# Substitutions in a minibinder against a jacalin-type lectin domain

The target was a jacalin-type lectin domain-containing protein from the wild rice Oryza punctata, possibly a single domain of it. Its binding site comprised a strand near the N-terminus and an adjoining, largely nonpolar surface with charged residues at the edges.

Target sequence: MQSKPVMVGSFGSKQGREEKMDPVPYKLHKIEVWIDNNENWVNGIVIYGDNEQQRRLSPVTIGNANGTKKILFDLDDDSSDYVVNLYGRIGENSDDAIHCLGVVTYNGREIKLGNDKKGVKFEIPTVDTALVGLFGRSNAAGIKAIGAYLVAPPPTP

Starting binder, 66 residues: MVLYVLEVRDPDGQRVVFQVISDNDEESREAGLKIIRAAVKKYKKQFERFGDPGRWRFRFYIRIIA

All structures and changes in binding described here were computed, and none was measured.

In the starting design, the binder's second strand lay alongside the target strand, with Gln19 and Ile21 forming backbone hydrogen bonds to target Gly9 and Met7. Binder Phe18 rested against target Val8, Phe11 and Pro125. From the binder's first helix, Ile35 met target Val6, Val8 and Leu150, and Ala38 met target Val127. Salt bridges joined binder Asp23 and Asp25 to target Lys4, binder Lys34 to target Asp128, and binder Lys42 to target Glu123. All substitutions below were in the binder.

## The paired strand and the neighboring helix

In the variant with phenylalanine 18 to histidine and isoleucine 35 to leucine, the predicted hold on the target was far weaker than the starting design's. Both original residues touched target Val8, and the variant had no reliable bound position. A more polar ring or a differently branched chain may have fitted this nonpolar patch poorly.

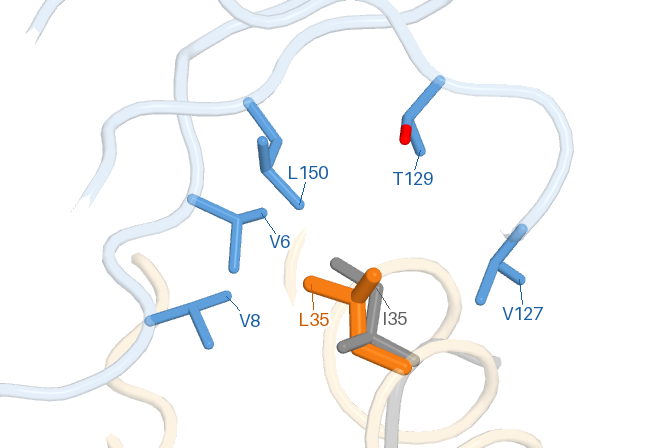
Isoleucine 35 to leucine, overlaid on the earlier pose near target Val6, Val8 and Leu150, with the old side chain gray, the new one orange and target residues blue. These views use one predicted model apiece and draw its polar contacts as dashes; only those that persist from model to model count as bonds in the text.

Taking on valine 20 to leucine and aspartate 23 to threonine resulted in a large loss of predicted binding. Val20 had only grazed target Val6, Met7 and Val8. The new contacts were uncertain, but neutral threonine could not have kept the salt bridge from Asp23 to target Lys4.

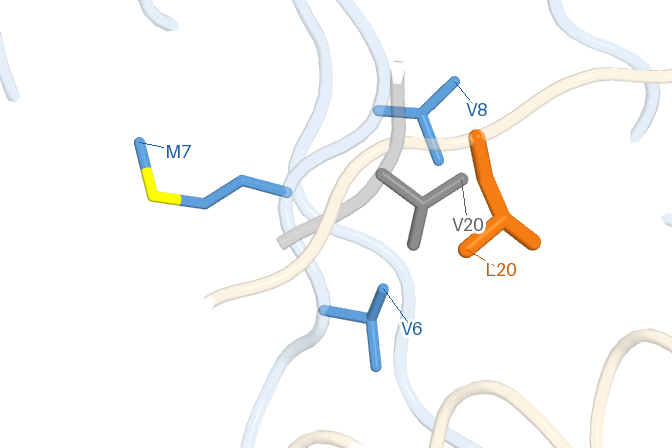
Valine 20 to leucine, beside target Val6, Met7 and Val8.

Against the starting design, isoleucine 21 to proline, lysine 34 to arginine and alanine 39 to valine sharply lowered computed affinity. No dependable complex emerged. Proline lacks a backbone amide hydrogen and may have disrupted pairing with target Met7, although the helix changes near target Asp128 and Pro125 could also have contributed.

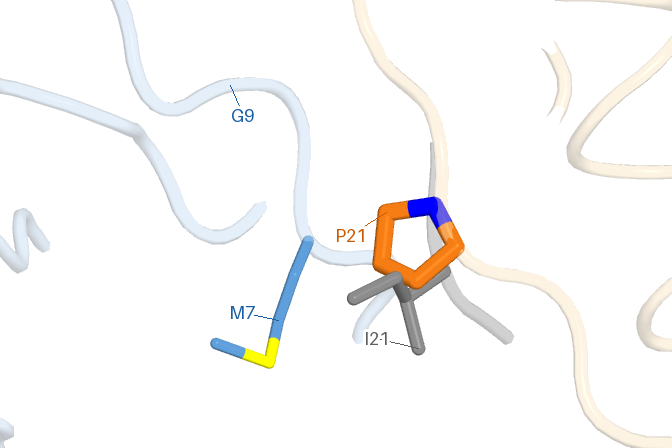
Isoleucine 21 to proline, beside target Met7 and Gly9.

With isoleucine 21 to valine, aspartate 23 to asparagine and lysine 34 to aspartate, the modelled hold was weaker. The binder's placement was unclear, but charge offered a plausible reason: position 23 lost its negative charge beside target Lys4, and position 34 gained one beside target Asp128.

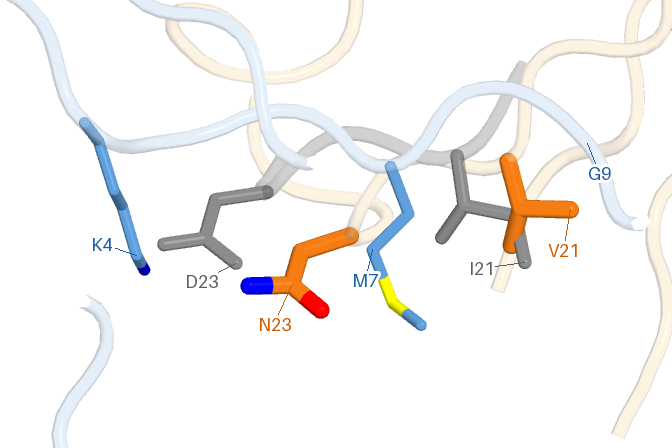
Isoleucine 21 to valine and aspartate 23 to asparagine, with target Lys4, Met7 and Gly9.

Changing phenylalanine 18 to proline and isoleucine 35 to valine led to a predicted loss of binding. Both substitutions shrank side chains that had covered target Val8, and proline may also have distorted the strand, though the resulting contacts could not be established.

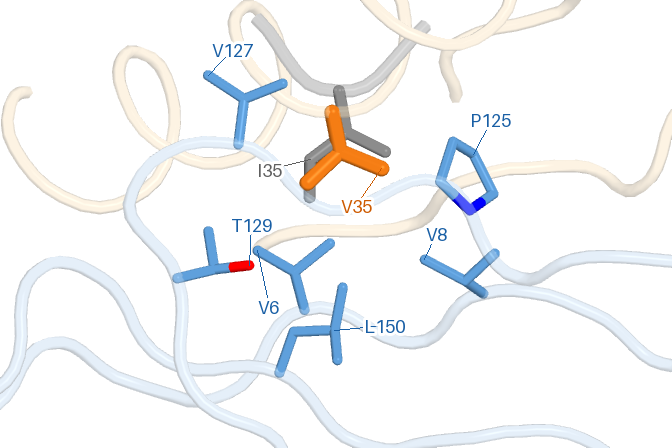
Isoleucine 35 to valine, among target Val6, Val8 and Leu150.

Relative to the start, phenylalanine 18 to leucine, glutamine 19 to leucine and glutamate 27 to glutamine lowered expected affinity. The aromatic ring beside target Phe11 was removed, whereas Gln19 had bonded through its backbone and Glu27 had only brushed target Ser3. Without a credible bound structure, the cause remained open.

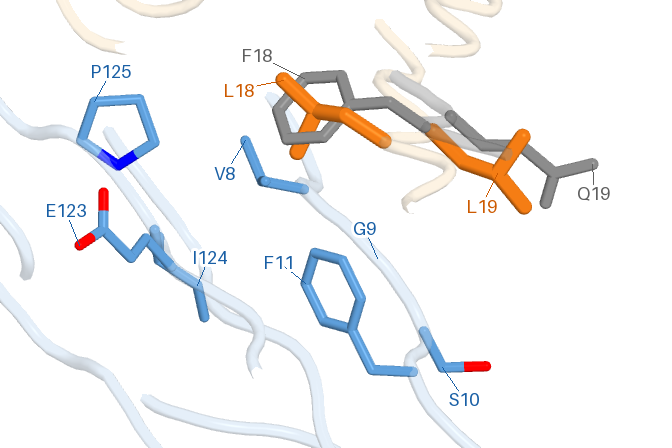
Phenylalanine 18 to leucine and glutamine 19 to leucine, with target Val8, Gly9, Phe11 and Pro125.

In the variant with isoleucine 35 to methionine and alanine 38 to glutamate, the predicted grip was much weaker. The binder could not be placed reliably. A charge against target Val127 may have been costly, as may a longer, flexible chain among target Val6, Val8 and Leu150.

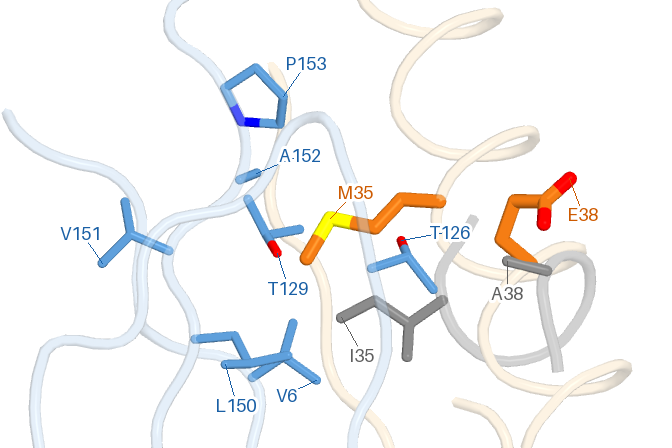
Isoleucine 35 to methionine and alanine 38 to glutamate, with target Val6, Thr126, Thr129 and Leu150.

Adopting serine 22 to threonine and alanine 39 to leucine brought a loss of computed binding. Ser22 had rested on target Val6, and Ala39 had just reached target Pro125. Larger residues may have crowded these positions, but the variant's geometry was too uncertain to tell.

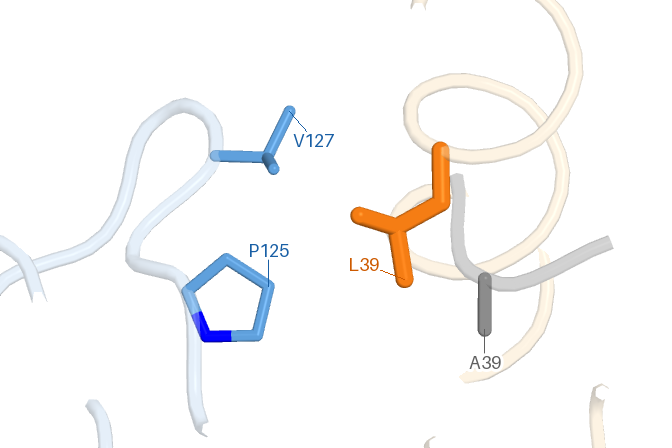
Alanine 39 to leucine, near target Pro125 and Val127.

## The strand and the surface around target Pro125

With the starting design still the baseline, glutamine 19 to histidine and lysine 42 to methionine greatly raised predicted affinity. His19 kept the backbone hydrogen bond to target Gly9. Met42 gave up the salt bridge to target Glu123 but still lay against that residue and also reached target Pro125, as did binder Ala38. Broader nonpolar contact may have outweighed the lost charge pair, although neither substitution was tested alone. Both were carried forward.

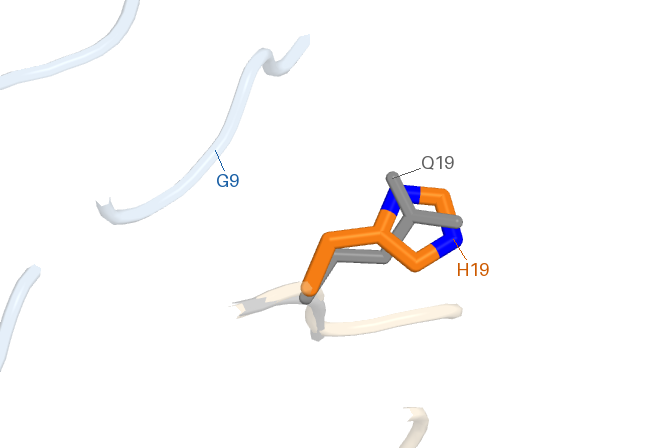
Glutamine 19 to histidine, beside target Gly9.

In the variant adding isoleucine 21 to leucine and glutamine 46 to glutamate, the modelled hold was far weaker than in the best design so far. Leu21 kept the backbone bond to target Met7 and added packing there, while position 46 lost a marginal contact with target Glu123. These contacts did not explain the drop, though repulsion between the glutamates was possible.

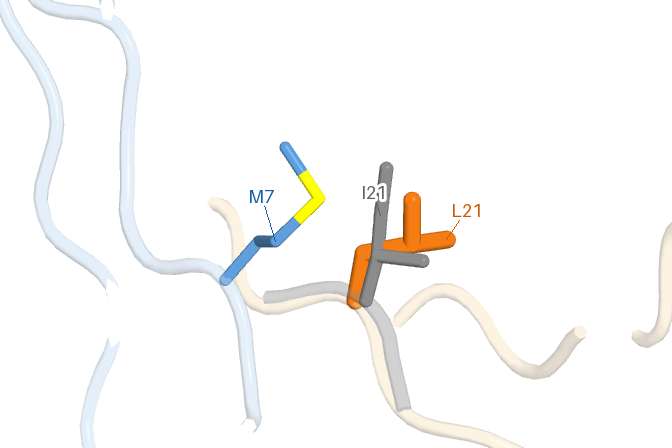
Isoleucine 21 to leucine, beside target Met7.

Reverting histidine 19 to glutamine while changing methionine 42 to isoleucine produced a large predicted loss of binding. Gln19 still bonded to target Gly9, and Ile42 still touched target Glu123 and Pro125, so the contacts gave no explanation. Histidine, the unbranched shape of methionine, or both may have mattered.

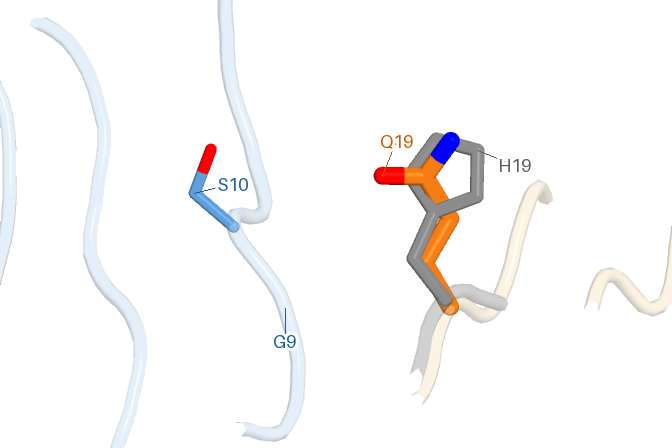
Histidine 19 to glutamine, beside target Gly9 and Ser10.

Compared with the best design so far, phenylalanine 18 to tyrosine, lysine 34 to glutamate and alanine 39 to lysine greatly lowered computed affinity. The binding mode was unresolved. Glu34 may have repelled target Asp128, and the other changes introduced polar groups near target Pro125.

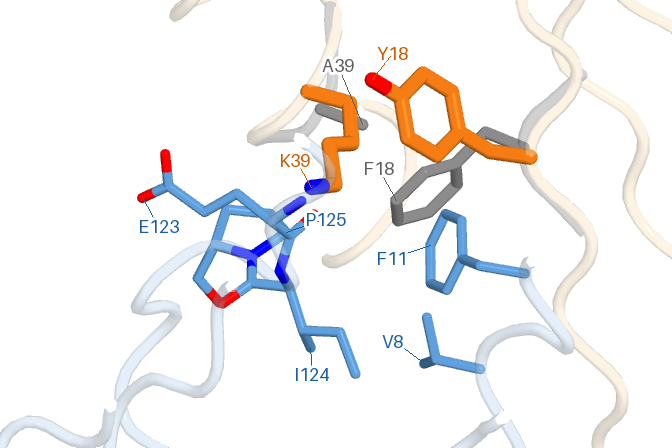
Phenylalanine 18 to tyrosine and alanine 39 to lysine, overlaid on the earlier pose near target Val8, Phe11 and Pro125.

With alanine 38 to asparagine and methionine 42 to glutamine, the expected hold was much weaker. Both original residues had lain against target Pro125, and the variant found no convincing position. Polar amides probably suited that nonpolar ring less well.

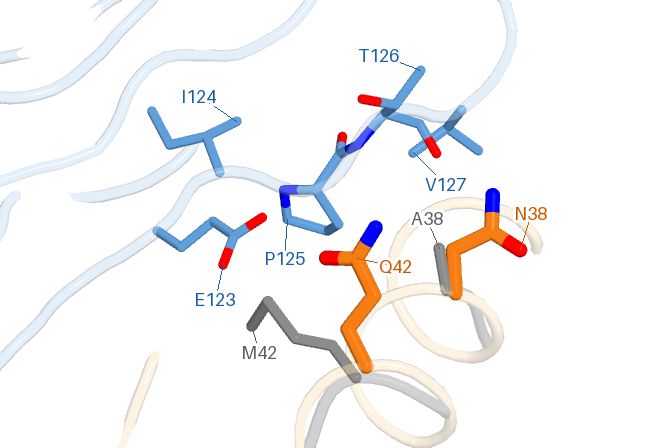
Alanine 38 to asparagine and methionine 42 to glutamine, overlaid on the earlier pose near target Glu123, Pro125 and Val127.

## The early turns of the helix and their surroundings

Taking on alanine 31 to leucine, glycine 32 to alanine and lysine 34 to arginine improved predicted binding. Where Ala31 had scarcely reached target Val6, Leu31 settled against it and target Val151, and Ala32 made light contact with the same Val6. Arg34 stayed against target Val127 and replaced the salt bridge with a hydrogen bond to the backbone of target Asp128. Fuller packing and a helix steadied by alanine were plausible reasons, but the effects were not separated. All three substitutions were carried forward.

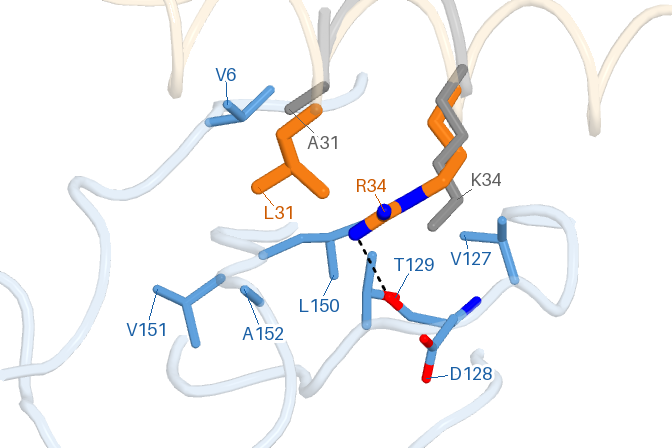
Lysine 34 to arginine and alanine 31 to leucine, with target Val6, Val127, Asp128 and Val151.

Against this new baseline, phenylalanine 18 to leucine and serine 28 to threonine left computed affinity about the same. Leu18 retained target Phe11 but lost Val8 and Pro125, and Thr28 remained peripheral. Binder Ala32 gained packing on target Val6, while binder Arg34 lost its contacts and Ala38 no longer met target Pro125. The contacts did not explain why these losses cost so little. Neither substitution was kept.

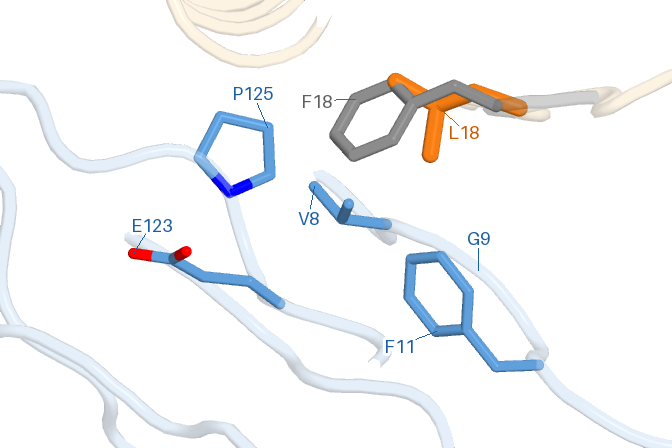
Phenylalanine 18 to leucine, near target Val8, Phe11 and Pro125.

In the variant with glutamine 14 to lysine and glutamate 27 to proline, the predicted hold was far weaker. Neither original residue had consistently touched the target, yet the bound arrangement became uncertain. The effect may have been indirect, perhaps through proline altering the helix.

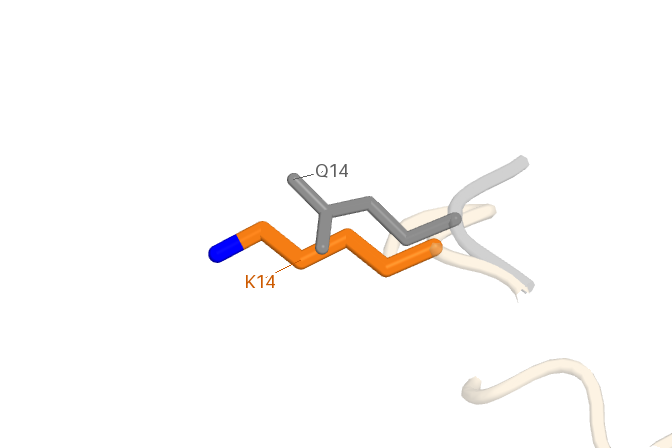
Glutamine 14 to lysine, overlaid on the earlier pose, with no target residue close enough to draw.

Combining glutamate 27 to proline with serine 28 to threonine gave a large loss of modelled binding. Ser28 had only skimmed target Lys4 and Val6, and the new contacts could not be assigned. Because Thr28 had been tolerated alongside Leu18, proline was the likelier cause.

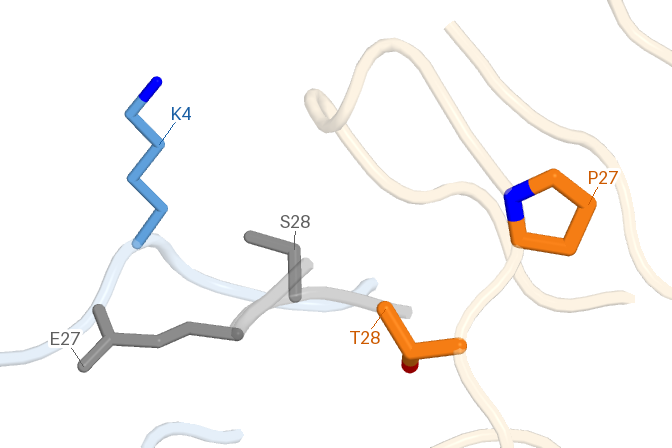
Serine 28 to threonine and glutamate 27 to proline, overlaid on the earlier pose near target Lys4.

Relative to the best design so far, glutamate 27 to proline and proline 53 to leucine sharply lowered predicted affinity. Neither position had made steady target contact, and no reliable complex resulted. Every variant with Pro27 fared similarly, which suggested a disturbed helix, although that substitution never occurred alone.

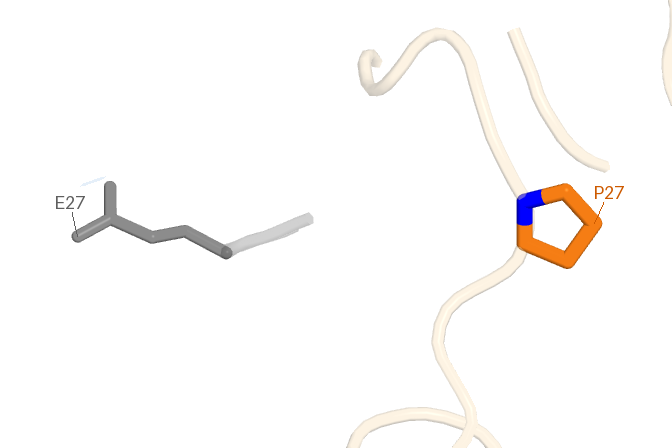
Glutamate 27 to proline, overlaid on the earlier pose, with no target residue within drawing range.

With arginine 34 to serine and isoleucine 35 to glutamate, the computed hold was much weaker. The binder's position was again ill defined. Serine was probably too short to reach target Val127 and Asp128, and glutamate put a charge where Ile35 had nestled among target Val6, Val8, Thr129 and Leu150.

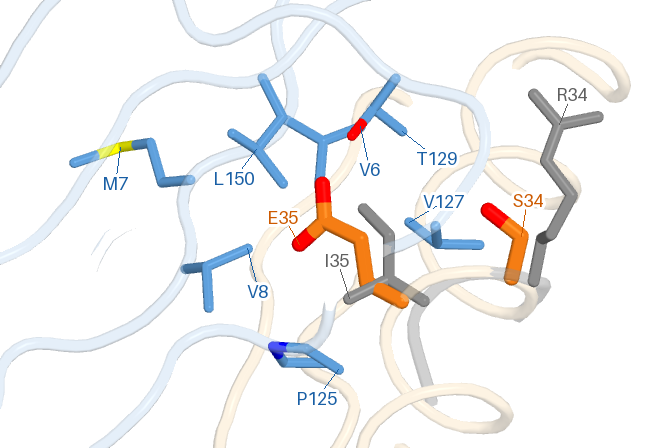
Isoleucine 35 to glutamate and arginine 34 to serine, overlaid on the earlier pose near target Val6, Val8, Val127 and Leu150.

## The interface as a whole

The best design overall carried glutamine 19 to histidine, alanine 31 to leucine, glycine 32 to alanine, lysine 34 to arginine and lysine 42 to methionine. Its predicted binding was far better than that of the start, and its interface was modelled with confidence.

Final sequence: MVLYVLEVRDPDGQRVVFHVISDNDEESRELALRIIRAAVKMYKKQFERFGDPGRWRFRFYIRIIA

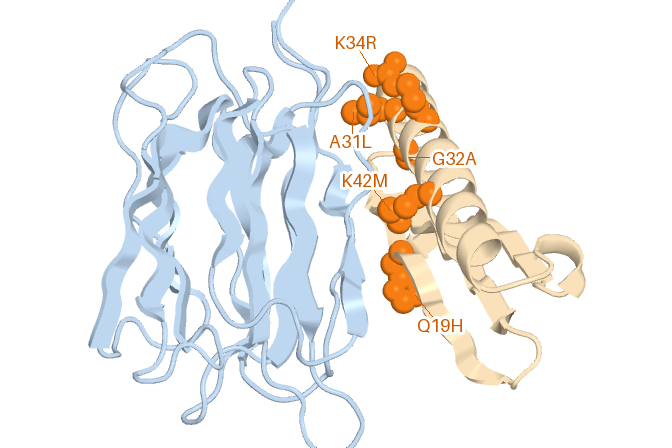
The final complex, with the target pale blue, the binder pale orange and side chains that differ from the start as orange spheres.

The predictions favored a binder strand paired with target Gly9 and Met7 through the backbones of His19 and Ile21, flanked by nonpolar side chains. Binder Leu31 and Ile35 covered the patch around target Val6, while small Ala38 and flexible Met42 met target Pro125. Binder position 18 suited a hydrophobic residue, with phenylalanine retained and leucine tolerated in one setting. At the edges, the favored design placed Asp23 and Asp25 by target Lys4, and a long basic residue at position 34 by target Asp128.

Because substitutions always came in groups, individual preferences remained inferences. On that footing, the predictions argued against proline at binder positions 18, 21 and 27, acidic residues at 34, polar or charged residues at 35 and 38, larger residues at 39, and loss of the negative charge at 23.